The target is thymidylate kinase from the Patescibacteria group, an enzyme that phosphorylates dTMP to supply DNA synthesis. Its binding site here is mostly helical, with a hydrophobic stretch including F53, L57, I76, I79, L80, F86 and L140, a loop bearing F66 and T72, and charges at R60, D73, E87 and K89.

Target sequence: MAHAHRWNRGKLIVVDGSDGVGKGTQVALLVKRLKKDRVRVKTMDFPQYEKNFCGALIRRCLSGTFGNFLNTDPYIASILYAADRFESKTTLEKWLAEGYIVILDRYVSANQMHQGGKIKNARERKKFLAWLDTLEHKALGIPRPDLVLYLHLPVPISLKLLKERRRTHARRKKLDLAERNRRHLENTQKTAIQFLRKNPQWKKITCFNRKVVLSRERIHEMVYEMVKQTLN

The starting design is a three-helix minibinder of 74 residues: MTIEELLKEFEEETDDLKKSNKDVELAILLLKDRLKELEEEGTEEAKKNIKKLKQIIELMEEDVKEKEEEIAKQ

Predicted structure:
């Protein structure tokens, strides 16, 4: 075994996308399928609400302790989310060095889309996104993704699904203003489309046909095929 | 301590509790830099964010202090 850290380097695969699309379900299905294929897989979701201090702080902020956190300055929010990921950096680097395929439920992509989406002025948004890239990947050294899967739903469908979740799940699951704020969702999606156009590691998974959401099984097969292509 | 110096100490640290504390200290420094920028803006929106930010920093500083006390017991 010559040099394990250079041999069989792992891949970092991010699952992100439209609110209400079922990112967590798709991560679980993907992980199960890859394990059945005998792929060495690790998974993590962000924020790390249970394990990281900044993750728990973010959860407390989202509960409304300090007012509406979703309208908070994008730089403040981004620093907190980046610190949460930074606390997990050593674990991610270890997994990648050991050759694991690492599947993440959200990542830097969430800051890029949601915090960038708060900034109306295109020049200021570009400045923010450049600052964010420098903070997360250069200053903090958080690993860059090999693939970002953007699970796409049009905003009207996303809003409908979020409203239905409020009626059928725990009363306080996460019915915050940003998930239900149509304008914010539209701006987040516009930022995501910009990343899809400029970044070859970003791939869109269209999770609907006409106006109907595809089944989770159908979406899973699309996700799985895209991942298999990246692994080859 | 500068952000660069703290990042170097973080990368060299092997104790989980000490690493976690250094991460929070780094976040505090970044947030204090943002606080200074917001104070210079002077807008009503900036004032709202300053209030939230000071509360968040205070909680983070309390956590750092508690972890320092825990580390001292090791």
């Amino acid at each position: 075994m010559a040099h394990a850290h250079r041999w069989n380097r792992g891949k970092l695969i991010v699952v992100d996308g439209s609110d209400g699309v079922g990112k967590g379900t798709q991560v679980a299905l993907l992980v199960k399928r890859l394990k059945k294929d005998r792929v060495r897989v690790k998974t993590m979701d962000f924020p790390q609400y249970e394990k990281n201090f900044c993750g728990a702080l973010i959860r407390r902020c989202l509960s409304g302790t300090f007012g509406n956190f979703l309208n908070t300055d994008p730089y403040i929010a981004s620093i907190l989310y980046a610190a949460d990921r930074f606390e997990s950096k050593t674990t991610l680097e270890k997994w990648l060095a050991e050759g694991y395929i690492v599947i993440l439920d959200r990542y830097v992509s969430a800051n890029q889309m949601h915090q960038g989406g708060k900034i109306k002025n295109a020049r200021e948004r570009k400045k923010f996104l450049a600052w964010l890239d420098t903070l997360e990947h250069k200053a903090l050294g958080i690993p860059r993704p090999d693939l970002v899967l953007y699970l796409h739903l049009p905003v009207p469908i996303s809003l409908k699904l979020l409203k239905e979740r409020r009626r059928t799940h725990a009363r306080r699951k996460k019915l915050d203003l940003a998930e239900r704020n149509r304008r914010h969702l539209e701006n987040t999606q516009k930022t995501a489309i910009q990343f899809l156009r400029k970044n070859p590691q970003w791939k869109k998974i269209t999770c609907f046909n006409r106006k109907v959401v595809l089944s989770r099984e159908r979406i899973h097969e699309m996700v799985y095929e895209m991942v298999k292509q990246t692994l080859n | 301590m500068t952000i660069e110096e703290l990042l170097k100490e973080f990368e060299e640290e092997t104790d989980d509790l000490k690493k976690s504390n250094k991460d929070v200290e780094l976040a505090i420094l970044l947030l204090k830099d943002r606080l200074k920028e917001l104070e210079e803006e002077g807008t009503e929106e900036a004032k709202k964010n300053i209030k939230k930010l000071k509360q968040i920093i205070e909680l983070m500083e309390e956590d750092v202090k508690e972890k320092e006390e825990e580390i001292a017991k090791q």

All structures and binding outcomes here are computed predictions, not measurements. Each candidate is made from the best design so far, the incumbent, and compared with it.

What happens when the binder takes E11R and L38G together? E11 forms a salt bridge with the target's K89 and lies near E93, while L38 only grazes D73 and I76. Predicted affinity is far lower, and the model cannot place the binder reliably. Arginine would face a like charge in K89, and glycine may destabilize the second helix, so either could be responsible.

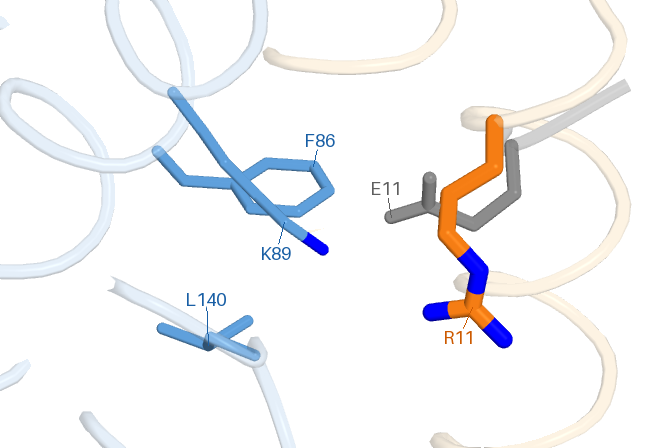
E11R beside the target's F86, K89 and L140, with the old side chain gray, the new one orange and target residues blue. The close-ups each come from a single predicted structure, whose polar contacts are dashed; the description keeps to bonds found in a majority of the models.

How does L30Q fare, where the binder's leucine rests against the target's I79 and L135? The candidate ranks far worse, with no dependable bound structure. A polar amide is probably costly to bury between these hydrophobic side chains.

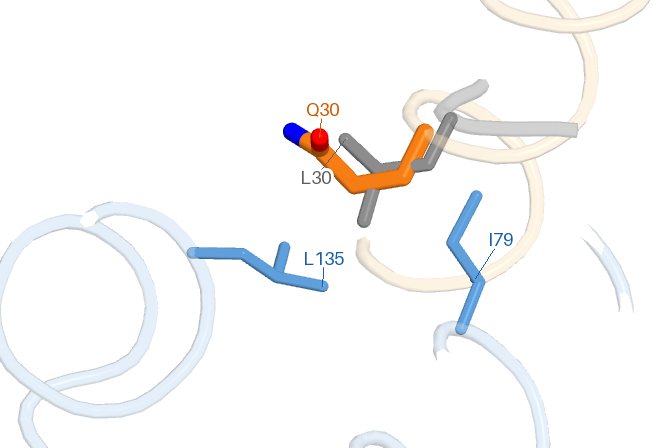
L30Q with the target's I79 and L135.

What about D23F with K52L? The binder's D23 lies against the target's F86 and the like-charged E87, and K52 hydrogen-bonds to T72 and the backbone of N68. The pair is predicted to weaken binding. F23 touches C54, A83, F86 and E87, and L52 meets F66 and T72, but the hydrogen bonds vanish and the binder's I56 loses F66. The added hydrophobic contact apparently fails to repay those losses, though the two changes cannot be judged separately.

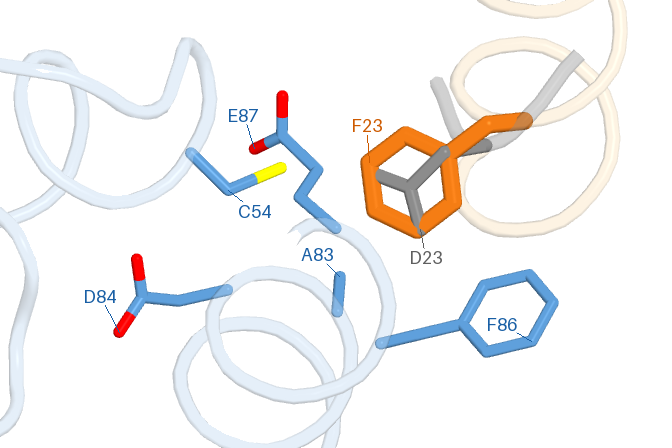
D23F among the target's C54, A83, D84, F86 and E87.

What follows from combining L7I, E11N and R34F? The binder's L7 touches the target's F86 and L140, E11 pairs with K89, and R34 pairs with D73 while leaning on Y75. Predicted affinity is much lower, and the binder's placement becomes uncertain. Removing both salt bridges is a plausible cause, although the altered shape at position 7 may contribute.

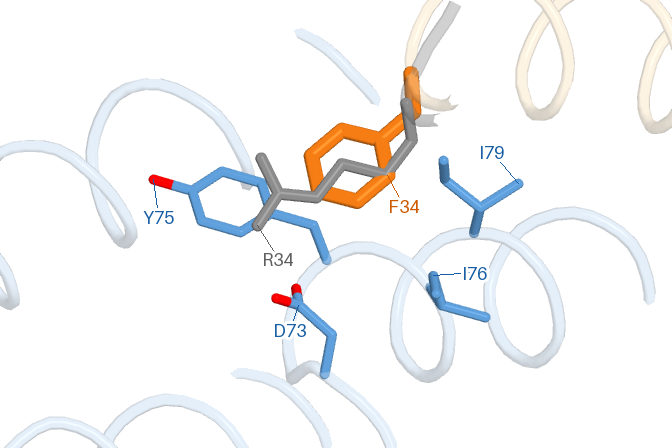
R34F near the target's D73, Y75, I76 and I79.

How do D23N and D63E compare with the incumbent? The binder's D23 sits by the target's F86 and acidic E87, and D63 touches F53. This candidate ranks far better and becomes the incumbent. N23 hydrogen-bonds to E87 and the backbone of A83, while E63 still touches F53. Turning a repelling carboxylate into a hydrogen-bond donor is the likelier explanation, though both changes arrive together.

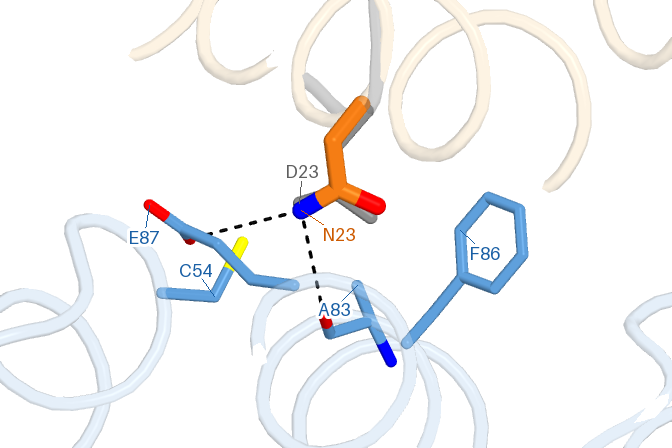
D23N with the target's C54, A83, F86 and E87.

What does N23G do, removing the binder side chain that bonds to the target's A83 and E87? It is predicted to impair binding severely. G23 only brushes F86, and the binder also loses the bond from S20 to E87 and the contact of L59 with R60. Glycine probably leaves a gap and may loosen the helix.

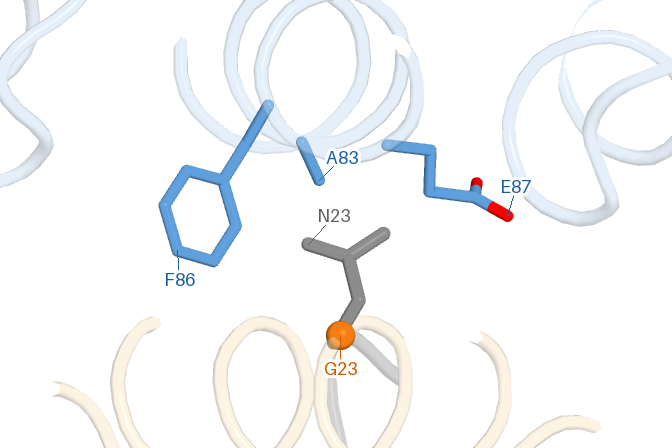
N23G beside the target's A83, F86 and E87.

And M60Q, where the binder's methionine reaches the target's F53, L57 and L80? Predicted affinity is far lower. Q60 retains only L57. Glutamine is similar in length, so its polarity is the likely problem in this oily patch.

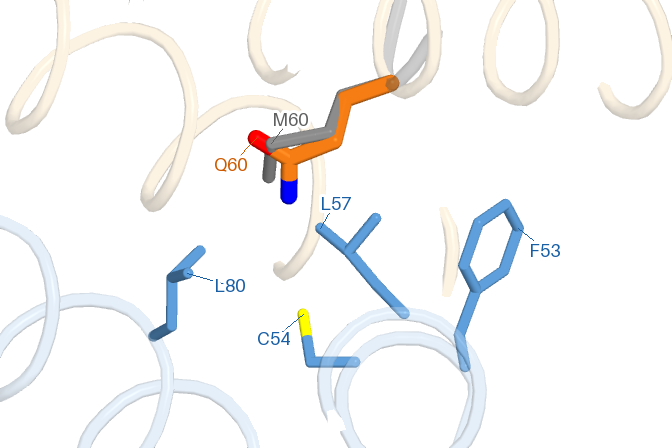
M60Q among the target's F53, C54, L57 and L80.

What is the effect of S20G, given that the binder's serine hydrogen-bonds to the target's E87? The ranking is about the same, and the incumbent stays. G20 hardly reaches F53 or E87, and the binder's K67 replaces E63 against F53. The serine's bond appears dispensable.

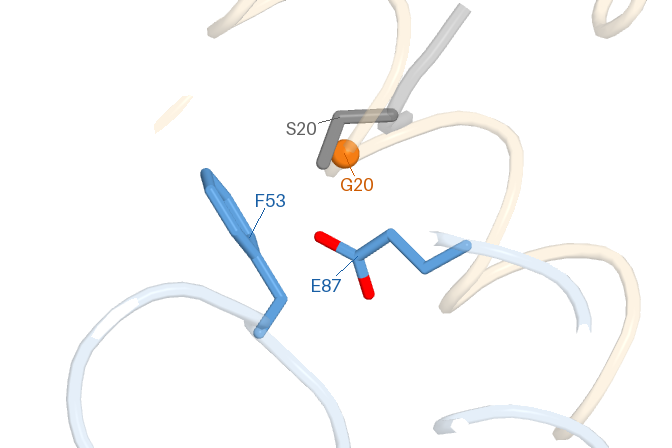
S20G near the target's F53 and E87.

Where do I56V and M60K lead? Both binder residues occupy the hydrophobic stretch, I56 by the target's F66 and M60 by F53, L57 and L80. The candidate ranks much worse and yields no trustworthy complex. Burying lysine's charge would fit the result with glutamine at 60, but the smaller valine may also cost contact.

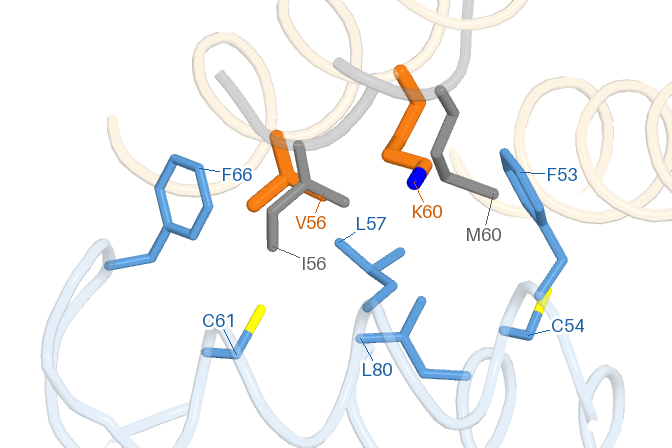
M60K and I56V with the target's F53, C54, L57, C61, F66 and L80.

What does K52Y make of the target's loop, where the binder's lysine bonds to T72 and the backbone of N68? It is predicted to strengthen binding, and this candidate becomes the incumbent. Y52 lies across F66, G67, F69 and T72, although the binder's L59 loses contact with R60. The broad ring seems to offer more than the lysine's hydrogen bonds did, covering loop residues that leucine did not reach.

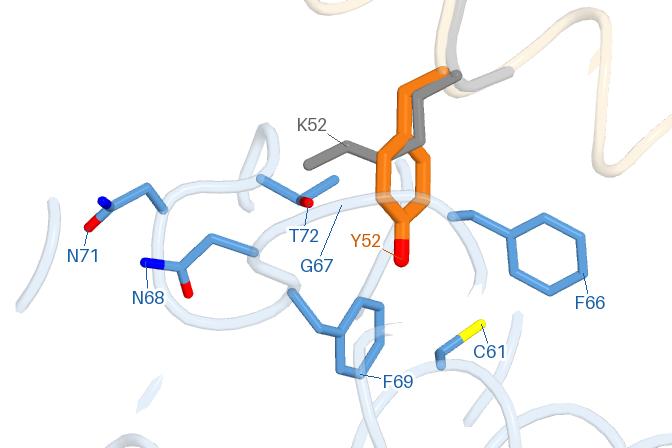
K52Y at the target's loop, including F66, G67, N68, F69 and T72.

How does A27D turn out, when the binder's alanine just skims the target's I79 and A83? Predicted affinity is essentially unchanged, so the change is not kept. D27 sits near the like-charged E87. The binder's N23 gains F86 and L59 gains L57, but L31 loses I76, and the bonds from S20 to E87 and N23 to A83 disappear. These contacts do not clearly explain why the charge is tolerated.

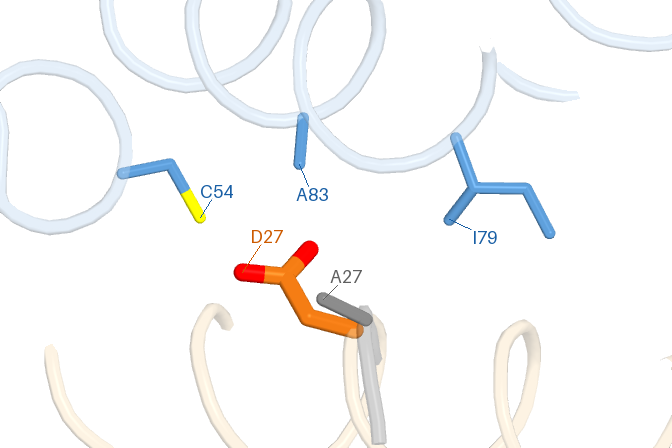
A27D near the target's C54, I79 and A83.

What comes of F10W, L53A and I56L together? The binder's F10 touches the target's F86, L53 touches I76, and I56 touches L57 and F66. The candidate ranks better and takes over as incumbent. W10 extends to K89 as well as F86, A53 still meets I76, and L56 adds L80. Elsewhere, the binder's Y52 gains C61 and N23 gains F86. A closer hydrophobic fit is plausible, but no single change can be credited.

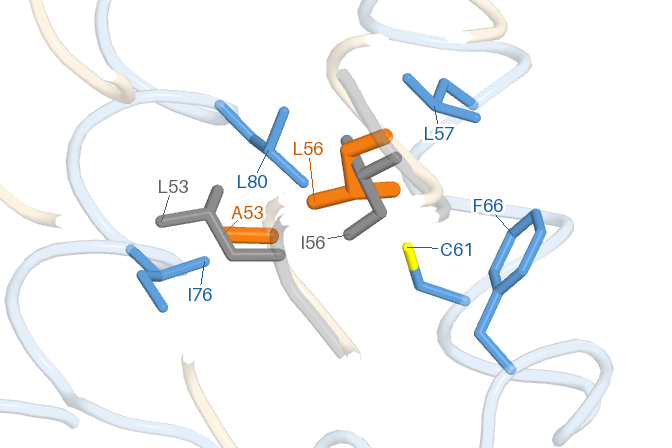
I56L and L53A among the target's L57, C61, F66, I76 and L80.

What happens with N23V, where the binder's asparagine touches the target's F86 and bonds to E87? Predicted binding holds about level, and N23 stays. V23 contacts A83, F86 and E87, while the binder's W10 loses K89 and L26 loses L140. Alongside the aspartate and glycine results, this suggests that filling the space without a negative charge matters more than the hydrogen bond.

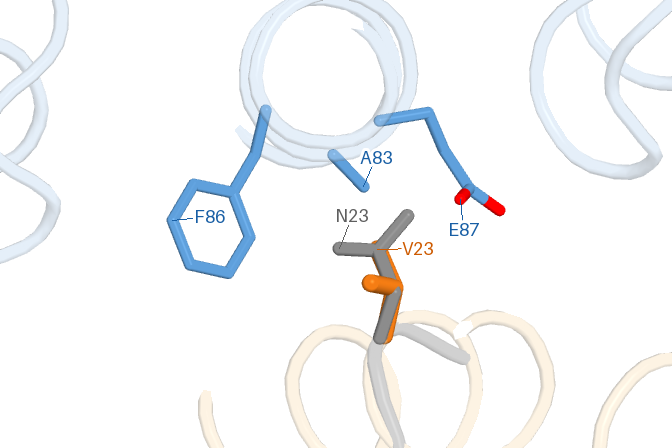
N23V with the target's A83, F86 and E87.

How about L7V with E63D? The binder's L7 rests on the target's F86 and L140, and E63 on F53. The candidate ranks about equally and is not adopted. Both shorter side chains keep their partners, while the binder's W10 gains E87 and N23 loses F86. Since restoring D63 shows no evident cost here, D23N probably supplied most of the earlier gain.

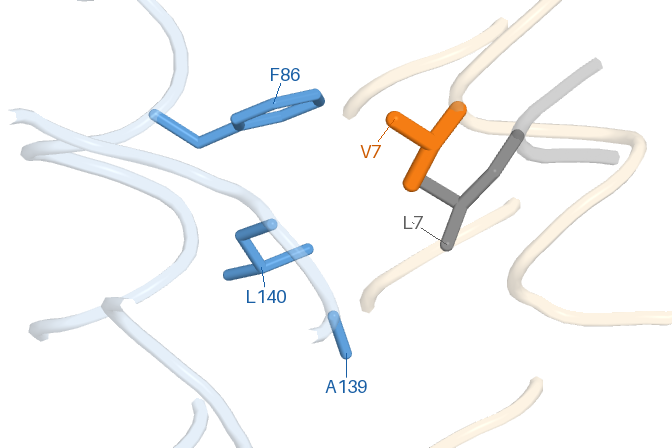
L7V beside the target's F86, A139 and L140.

What does L59E bring, replacing a binder leucine that touches the target's F66? Predicted affinity scarcely moves, and the incumbent remains. E59 contacts L57 and F66 and forms a salt bridge with R60. The attraction may be offset by the cost of stripping water from the charges.

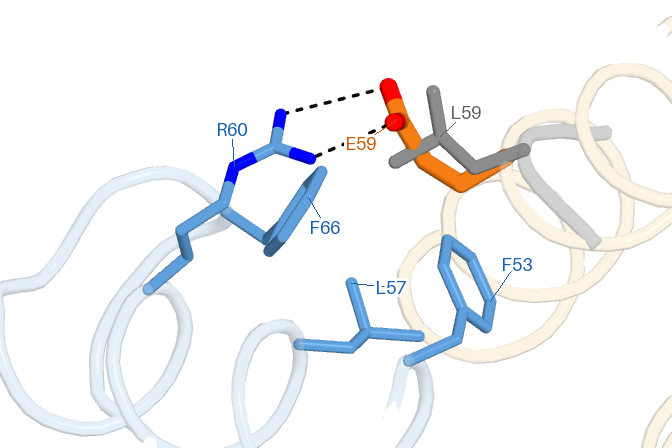
L59E with the target's F53, L57, R60 and F66.

And how do S20Y and L59R fare, with the binder's S20 bonded to the target's E87 and L59 against F66? The ranking is again about the same, and neither change is kept. Both new side chains reach F53, with R59 near the like-charged R60. The binder's Q55 gains a bond to the backbone of F66, while W10 loses K89 and N23 loses its bond to E87. Position 59 accepts either charge, suggesting that it lies at a forgiving edge of the site.

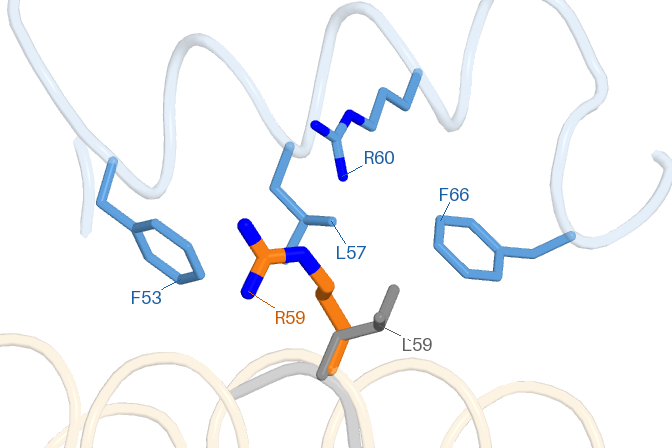
L59R with the target's F53, L57, R60 and F66.

The best design overall carries F10W, D23N, K52Y, L53A, I56L and D63E. It ranks far better than the start, and its interface is predicted with confidence.

Final sequence: MTIEELLKEWEEETDDLKKSNKNVELAILLLKDRLKELEEEGTEEAKKNIKYAKQLIELMEEEVKEKEEEIAKQ

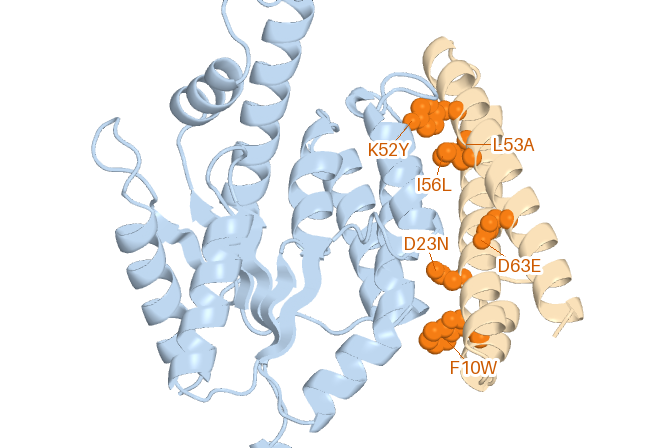
The final complex, with the target pale blue, the binder pale orange and side chains that differ from the start as orange spheres.

For this target, the predictions favor hydrophobic side chains at binder position 30, facing the target's I79 and L135, and at 60, facing F53 and L57. They favor an aromatic ring at 52 over the F66 loop, and a modest, uncharged side chain such as asparagine or valine at 23, beside F86 and E87. W10, A53 and L56 are supported as a group. The binder's salt bridges from R34 to D73 and E11 to K89 are reasonable to preserve, though neither is tested alone and only the first appears in the final model.

Binder positions 20 and 59 look permissive, as do small changes at 7 and 63, and an extra salt bridge does not guarantee higher predicted affinity. The predictions argue chiefly against polar side chains at 30 and 60, and against glycine or, probably, a negative charge at 23.